User: An arginine on my target, an SLH domain-containing protein from Cytobacillus, faces another arginine on my 63-residue minibinder. What surrounds this pair?

Target: MKKLFLNMISIISFAPFITQVTQADVTNNLRKLKDYSWFNAYLQNEIYRNLIIHNVRVRNVIGEFNEKRFNHGSYQKKMDKKLNTVLLNEEIRTNV

Starting binder: MNIIIIIIEILQEILDYIRKKIFDILMNSDDGDEDAEERIETLEELEEEPEELLKAPIAIASA

Backbone model:
Amino acid sequence: MKKLFLNMISIISFAPFITQVTQADVTNNLRKLKDYSWFNAYLQNEIYRNLIIHNVRVRNVIGEFNEKRFNHGSYQKKMDKKLNTVLLNEEIRTNV
Amino acid sequence: MNIIIIIIEILQEILDYIRKKIFDILMNSDDGDEDAEERIETLEELEEEPEELLKAPIAIASA
């Protein structure tokens, strides 16, 4: 239903100020994601938990997730993969 | 040590504190807890000013 709308949002993505994720977006997604076991596994890791709380790049990825699709298994796998990638990248970048 | 760098570090510490508080409230409260939601809303309002200051040219130029 919203595929055309999502494509238009992607096309409108200009300079950083247009694609800014609000803090409320991150909080709302965290509130819902905390109930999923795959997400809780990241919260059990001290390094990943701290990245989720504080790191702007990780927080932006979380805020960009589409909450309306959270209950879809294929979307959960996509979110898990994307989050894992950004967590690994940021762990390496901040540890070196 | 540059005063601008120190100010940026203080602003980042404030954001870190606020974000940690919001996270703790989220993890320790159930959905529909009106007191928790009110506290989160207040903290999100407090977060706006430090976030805006870190986006300012002064914050960017002090790298």

Expert: The pair is binder R19 and target R59. Along the binder's first helix, F23 rests against target L43, R49 and I53, and L26 against target T27, L30 and R31. From the second helix, E44 hydrogen-bonds to target T27. All structures and outcomes here are computed predictions, and none is measured.

User: What does E9I/R19H do to the binder?

Expert: The calculation favors it, so it becomes the parent sequence. H19 hydrogen-bonds to target Q23 and R59, plausibly relieving repulsion between the arginines. I9 has no stable contact, but the pose shifts and neither substitution is isolated.

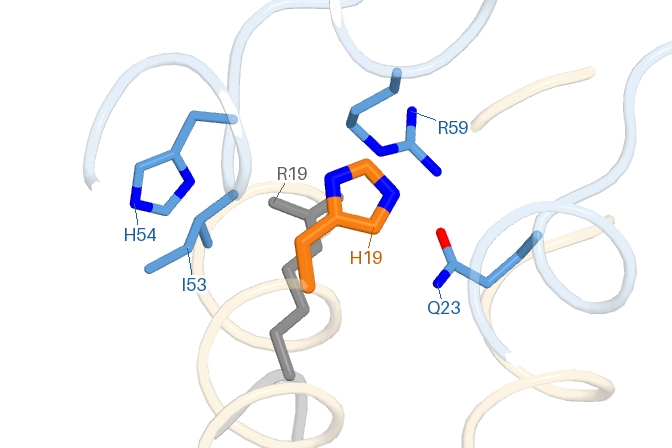
R19H, with the old side chain gray, the new one orange, and target Q23, I53, H54 and R59 blue. Dashes in these pictures mark polar contacts in a single prediction; the text goes by what most predictions agree on, which may be fewer bonds.

User: What about I22V/I40T/K55S/S62L?

Expert: It is strongly disfavored, with no reliable placement. In the parent, I22 meets target Q23, I40 grazes target T27, K55 lies against target F17, and S62 has no steady partner. Lost packing may contribute.

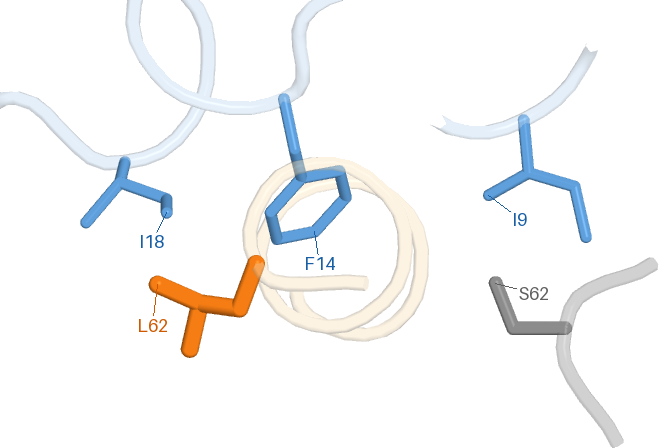
S62L overlaid on the parent pose, near target I9, F14 and I18.

User: And L26K/E44A?

Expert: The calculation strongly disfavors it and finds no convincing pose. Lysine brings positive charge to where L26 touches target L30 and R31, while alanine cannot keep E44's hydrogen bond to target T27. Either could hurt.

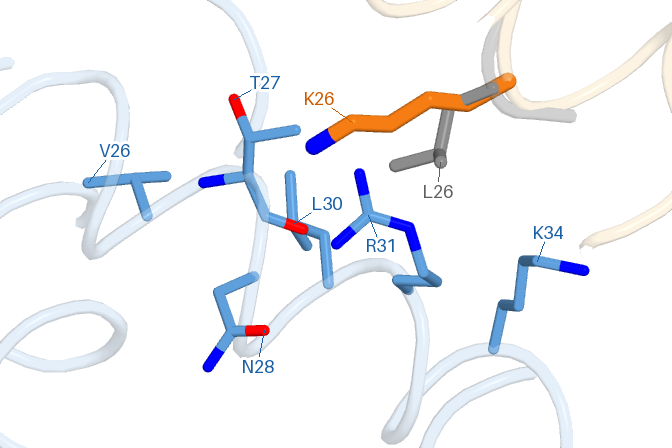
L26K overlaid on the parent pose, near target L30, R31 and K34.

User: How does D16T/M27Q/E44Y fare?

Expert: This design is strongly disfavored, and its position is uncertain. It alters D16 against target H54, M27 against target K34 and L43, and E44 beside target A24 and T27, where tyrosine may be too bulky.

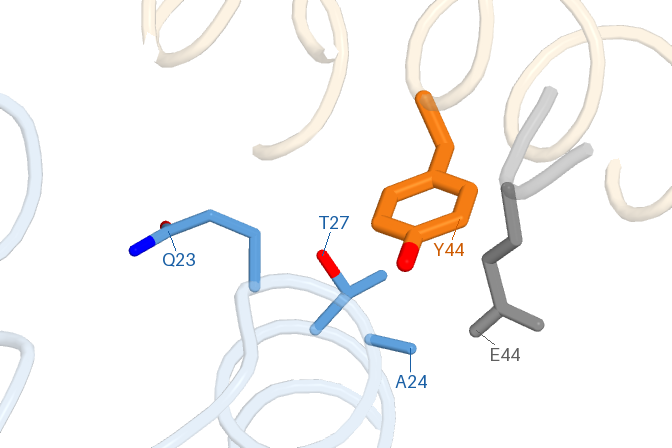
E44Y with target Q23, A24 and T27.

User: What happens with K20L/E37N?

Expert: It is disfavored. L20 keeps lysine's contact with target I53, but the second-helix salt bridge from E37 to target R31 dwindles to a glancing touch. That may matter here, though the pose also moves and I22 leaves target Q23.

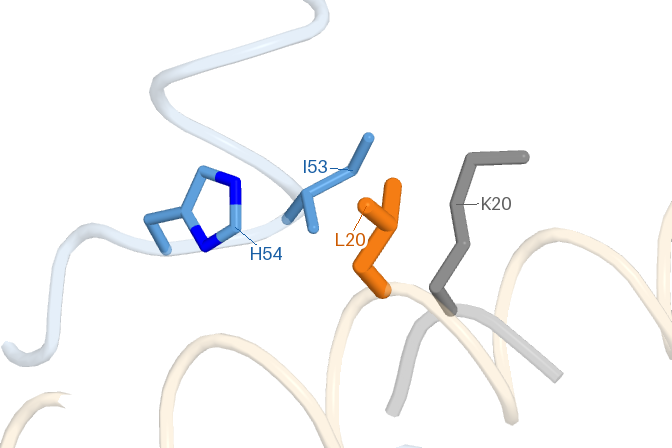
K20L with target I53 and H54.

User: And H19Q/F23I/E47N?

Expert: It is strongly disfavored, leaving no trustworthy pose. It replaces both H19 and E47, which form a hydrogen bond and a salt bridge with target R59, and removes the aromatic ring against target L43, R49 and I53. These effects cannot be separated.

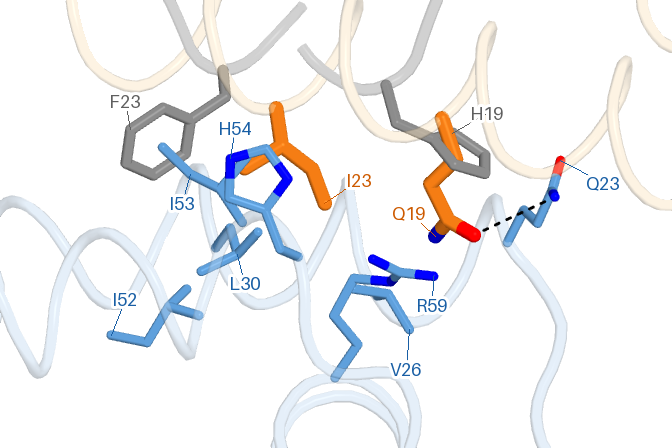
H19Q/F23I with target residues including Q23, L30, I53 and R59.

User: What about I22V/E37Q/I58V?

Expert: The calculation disfavors it. Q37 trades the salt bridge to target R31 for a hydrogen bond, and the shorter valines give up packing on target Q23 and a faint contact with target F14. H19 also loses its hydrogen bond to target R59.

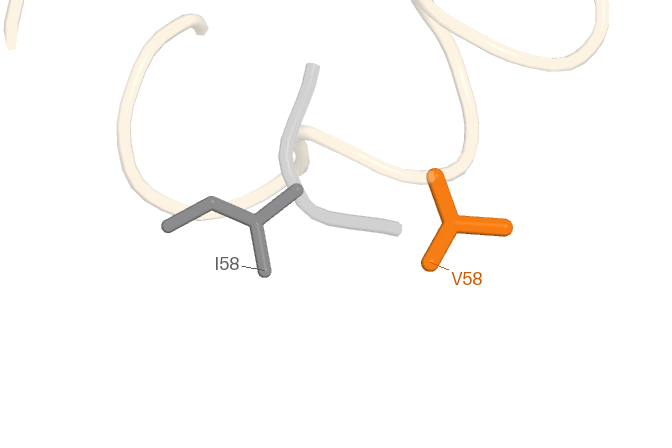
I58V, with the parent overlaid on the new pose and no target residue near enough to draw.

User: How about H19R/E37N/E47D?

Expert: It is neither favored nor disfavored, so the parent stays. Like charge returns beside target R59, D47 lacks the salt bridge to it, and N37 hydrogen-bonds to target R31. New contacts, from binder D31 to target R31 and binder E48 to target T22, may compensate.

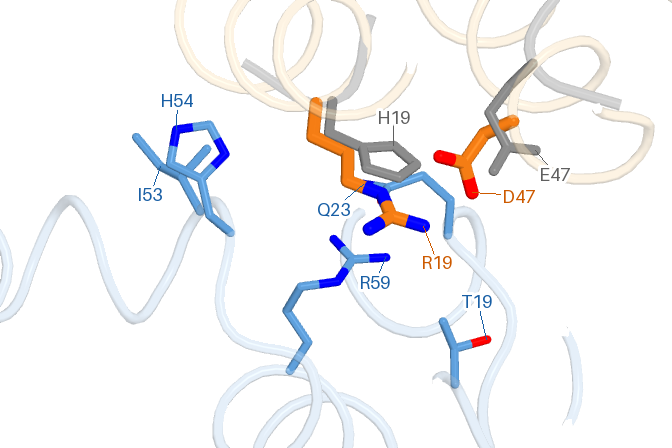
H19R/E47D near target Q23, I53 and R59, with the parent overlaid on the new pose.

User: And D16S/I22V/E44D/L54M?

Expert: It is strongly disfavored and cannot be placed reliably. The side chains meeting target H54, Q23 and T27 all shorten and may no longer reach. Binder L54 has no steady contact to lose.

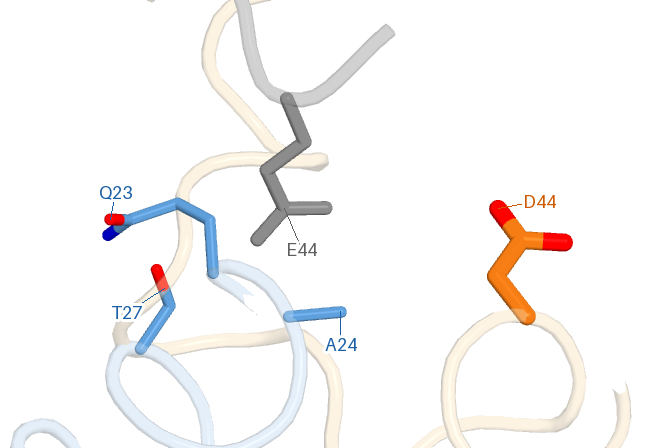
E44D overlaid on the parent pose, near target Q23, A24 and T27.

User: What does E37V/K55M do?

Expert: The calculation strongly disfavors it, giving no dependable pose. Valine can form neither a salt bridge nor a side-chain hydrogen bond with target R31, although replacing K55 beside target F17 may also count.

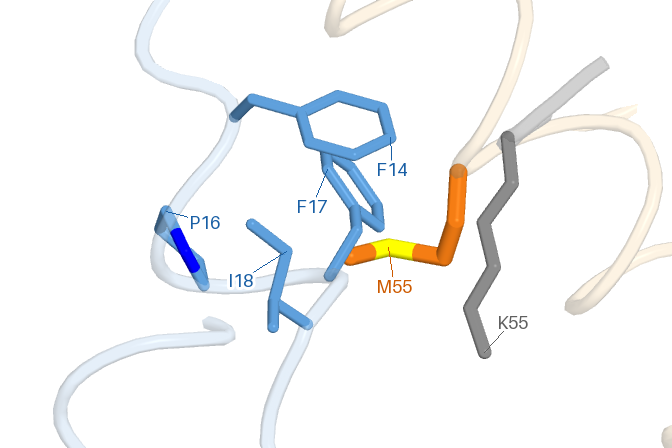
K55M overlaid on the parent pose, near target F14, P16, F17 and I18.

User: And L26E/K55A/A61M?

Expert: This is strongly disfavored too, with its placement unresolved. Glutamate puts a charge beside nonpolar target L30, and alanine removes most of the side chain touching target F17, both plausible costs. A61 has no regular partner in the parent.

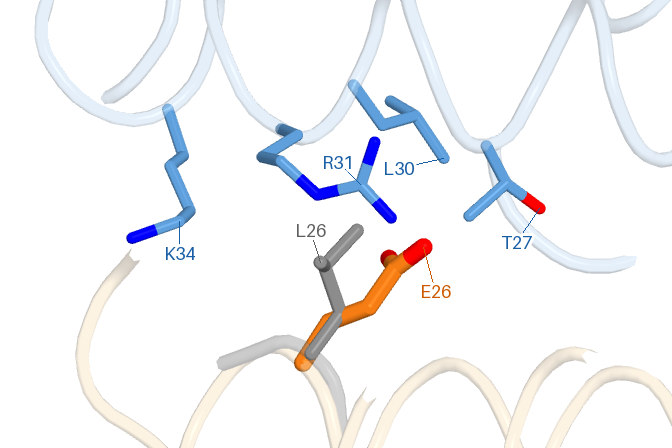
L26E overlaid on the parent pose, near target T27, L30, R31 and K34.

User: What about L26V/E37N/E38K/E51V?

Expert: It is favored and becomes the parent sequence. In a shifted pose, V26 retains target L30 and R31 and adds a backbone hydrogen bond with target K34, perhaps because a smaller side chain allows closer approach. N37 hydrogen-bonds to target R31 in place of the salt bridge, V51 drops a faint contact with target R59, and position 38 remains unengaged. The credit belongs to the set.

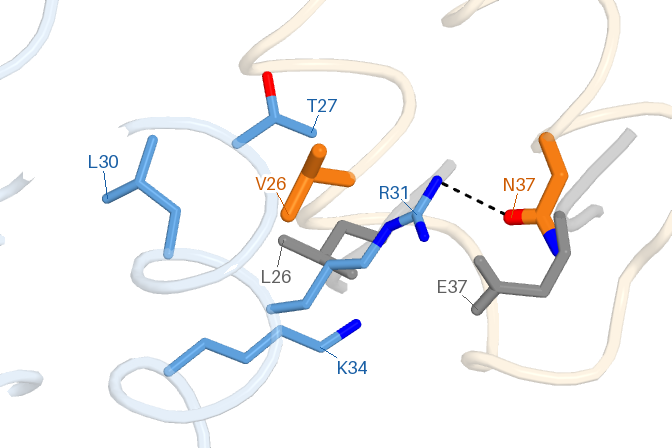
L26V/E37N with target T27, L30, R31 and K34.

User: How does V26F/E44I compare?

Expert: It is disfavored. Both new side chains still pack, but the backbone hydrogen bonds from binder positions 26 and 29 to target K34 disappear, as does the bond to target T27. Nonpolar bulk seems a poor replacement for them.

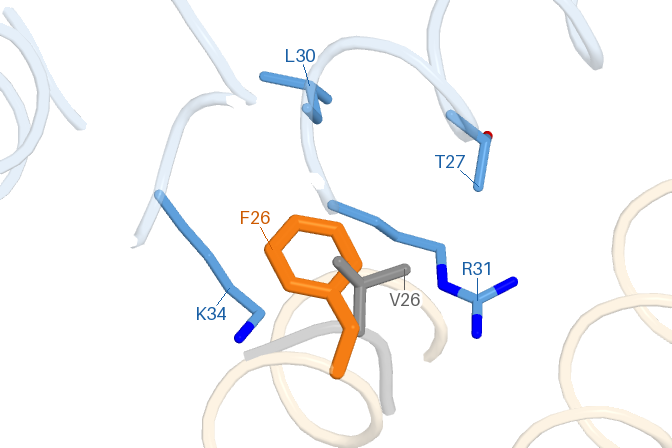
V26F with target T27, L30, R31 and K34.

User: And I14S/H19R/S29N/E47D?

Expert: The calculation disfavors it. R19 exchanges hydrogen bonds to target Q23 and R59 for likely repulsion, while N29 and D47 preserve contacts with target K34 and Q23. Binder position 14 stays off the interface, though serine might weaken its helix.

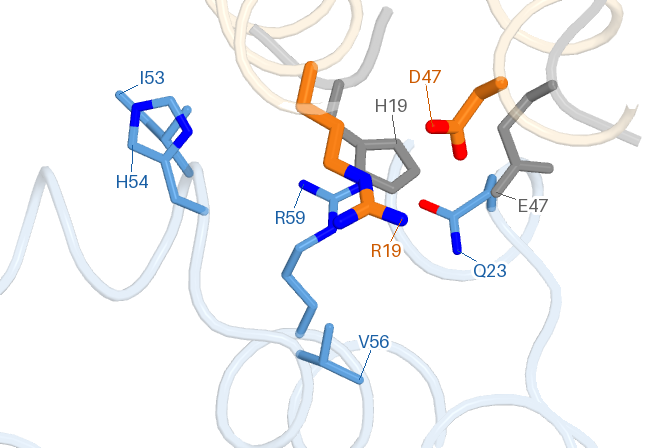
H19R/E47D with target residues including Q23, I53 and R59.

User: What happens with I6R/K55E/A61H?

Expert: This design is favored and carried forward. Position 55 moves from target F17 to target I18 and T19, with glutamate hydrogen-bonding to the threonine's backbone and side chain. That may explain the gain, though R6 and H61, without steady contacts, could act indirectly.

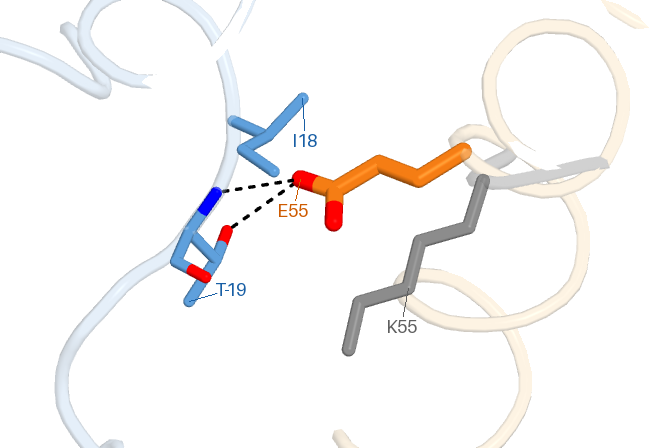
K55E near target I18 and T19, with the parent overlaid on the new pose.

User: And H19W/V26T?

Expert: It is strongly disfavored. W19 reaches target H54 and V56 but loses target I53 and the hydrogen bond to target R59, while T26 keeps valine's contacts. The large ring may displace the helix, since binder I22, F23 and M27 all lose packing.

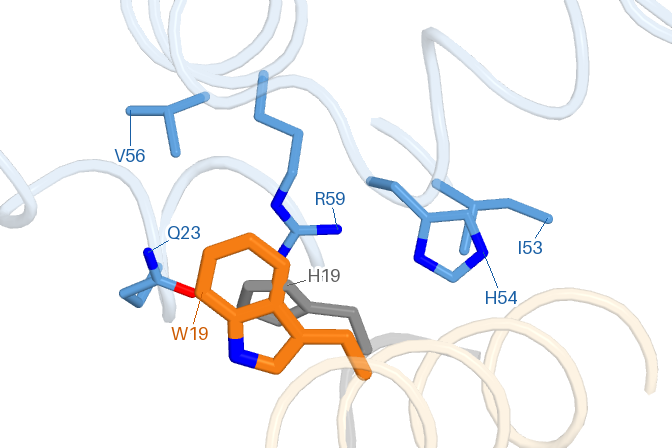
H19W with target Q23, I53, H54, V56 and R59.

User: What about E44D/A63L?

Expert: The calculation strongly disfavors it. D44 only grazes target Q23, A24 and T27, losing glutamate's hydrogen bond, and H19's bond to target R59 goes as the pose moves. Terminal L63 has no stable contact, so aspartate's shorter reach is the likelier cause.

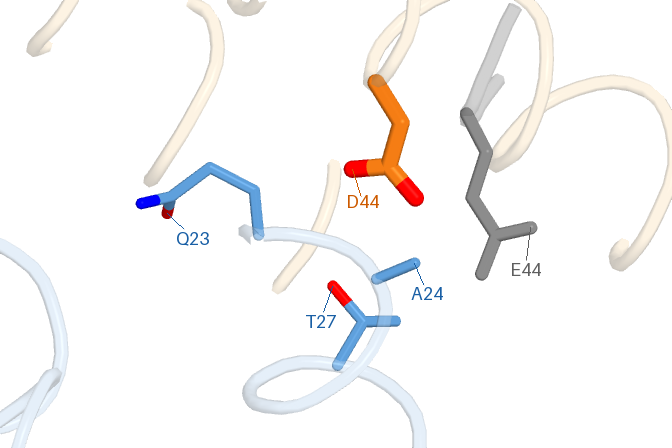
E44D with target Q23, A24 and T27.

User: And I5E/P50D/S62N?

Expert: It is favored and becomes the parent sequence. Previously unengaged positions now meet target F14: E5 packs against it and N62 hydrogen-bonds to its backbone. D50 has no steady partner, while V51 gains target F17. These additions apparently outweigh E55's lost contacts with target I18 and T19.

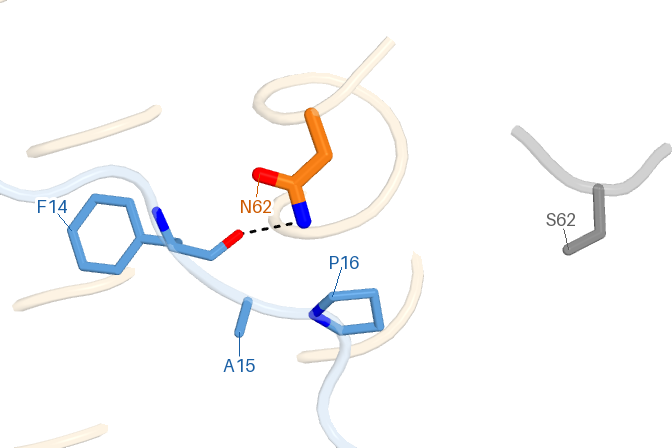
S62N near target F14, A15 and P16, with the parent overlaid on the new pose.

User: Which design is best overall?

Expert: That one, which is strongly favored over the start and has a confidently predicted interface. It carries I5E/I6R/E9I/R19H/L26V/E37N/E38K/P50D/E51V/K55E/A61H/S62N.

Final binder: MNIIERIIIILQEILDYIHKKIFDIVMNSDDGDEDANKRIETLEELEEEDVELLEAPIAIHNA

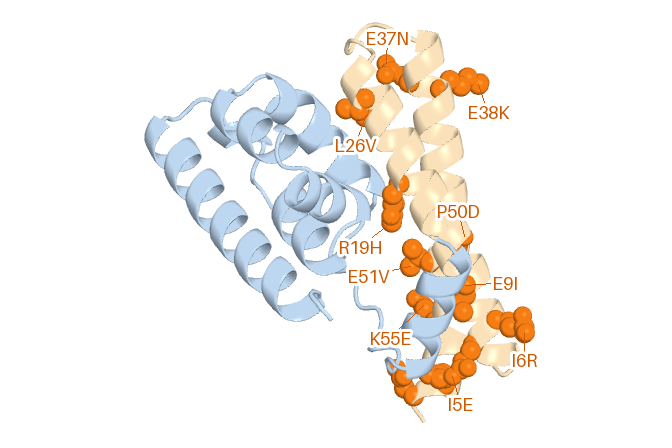
The final complex, with the target pale blue, the binder pale orange and substituted side chains as orange spheres.

User: What does this target want from a binder?

Expert: The predictions favor a nonpolar face on the first helix, with F23 against target L43 and I53, M27 alongside, and compact V26 against target L30. Around it they favor polar partners: H19 and E47 for target R59, N37 for target R31, full-length E44 for target T27, and backbone hydrogen bonds with target K34. They also favor covering the target's aromatic loop, with binder E5, I8, H61 and N62 at target F14, and binder L15, V51 and I58 at target F17.

Designs with charge or an aromatic ring at binder position 26, tryptophan at 19, valine at 22, or any tested replacement of E44 are disfavored, and those restoring R19 are at best level. Because the substitutions always come in groups, each preference is an inference.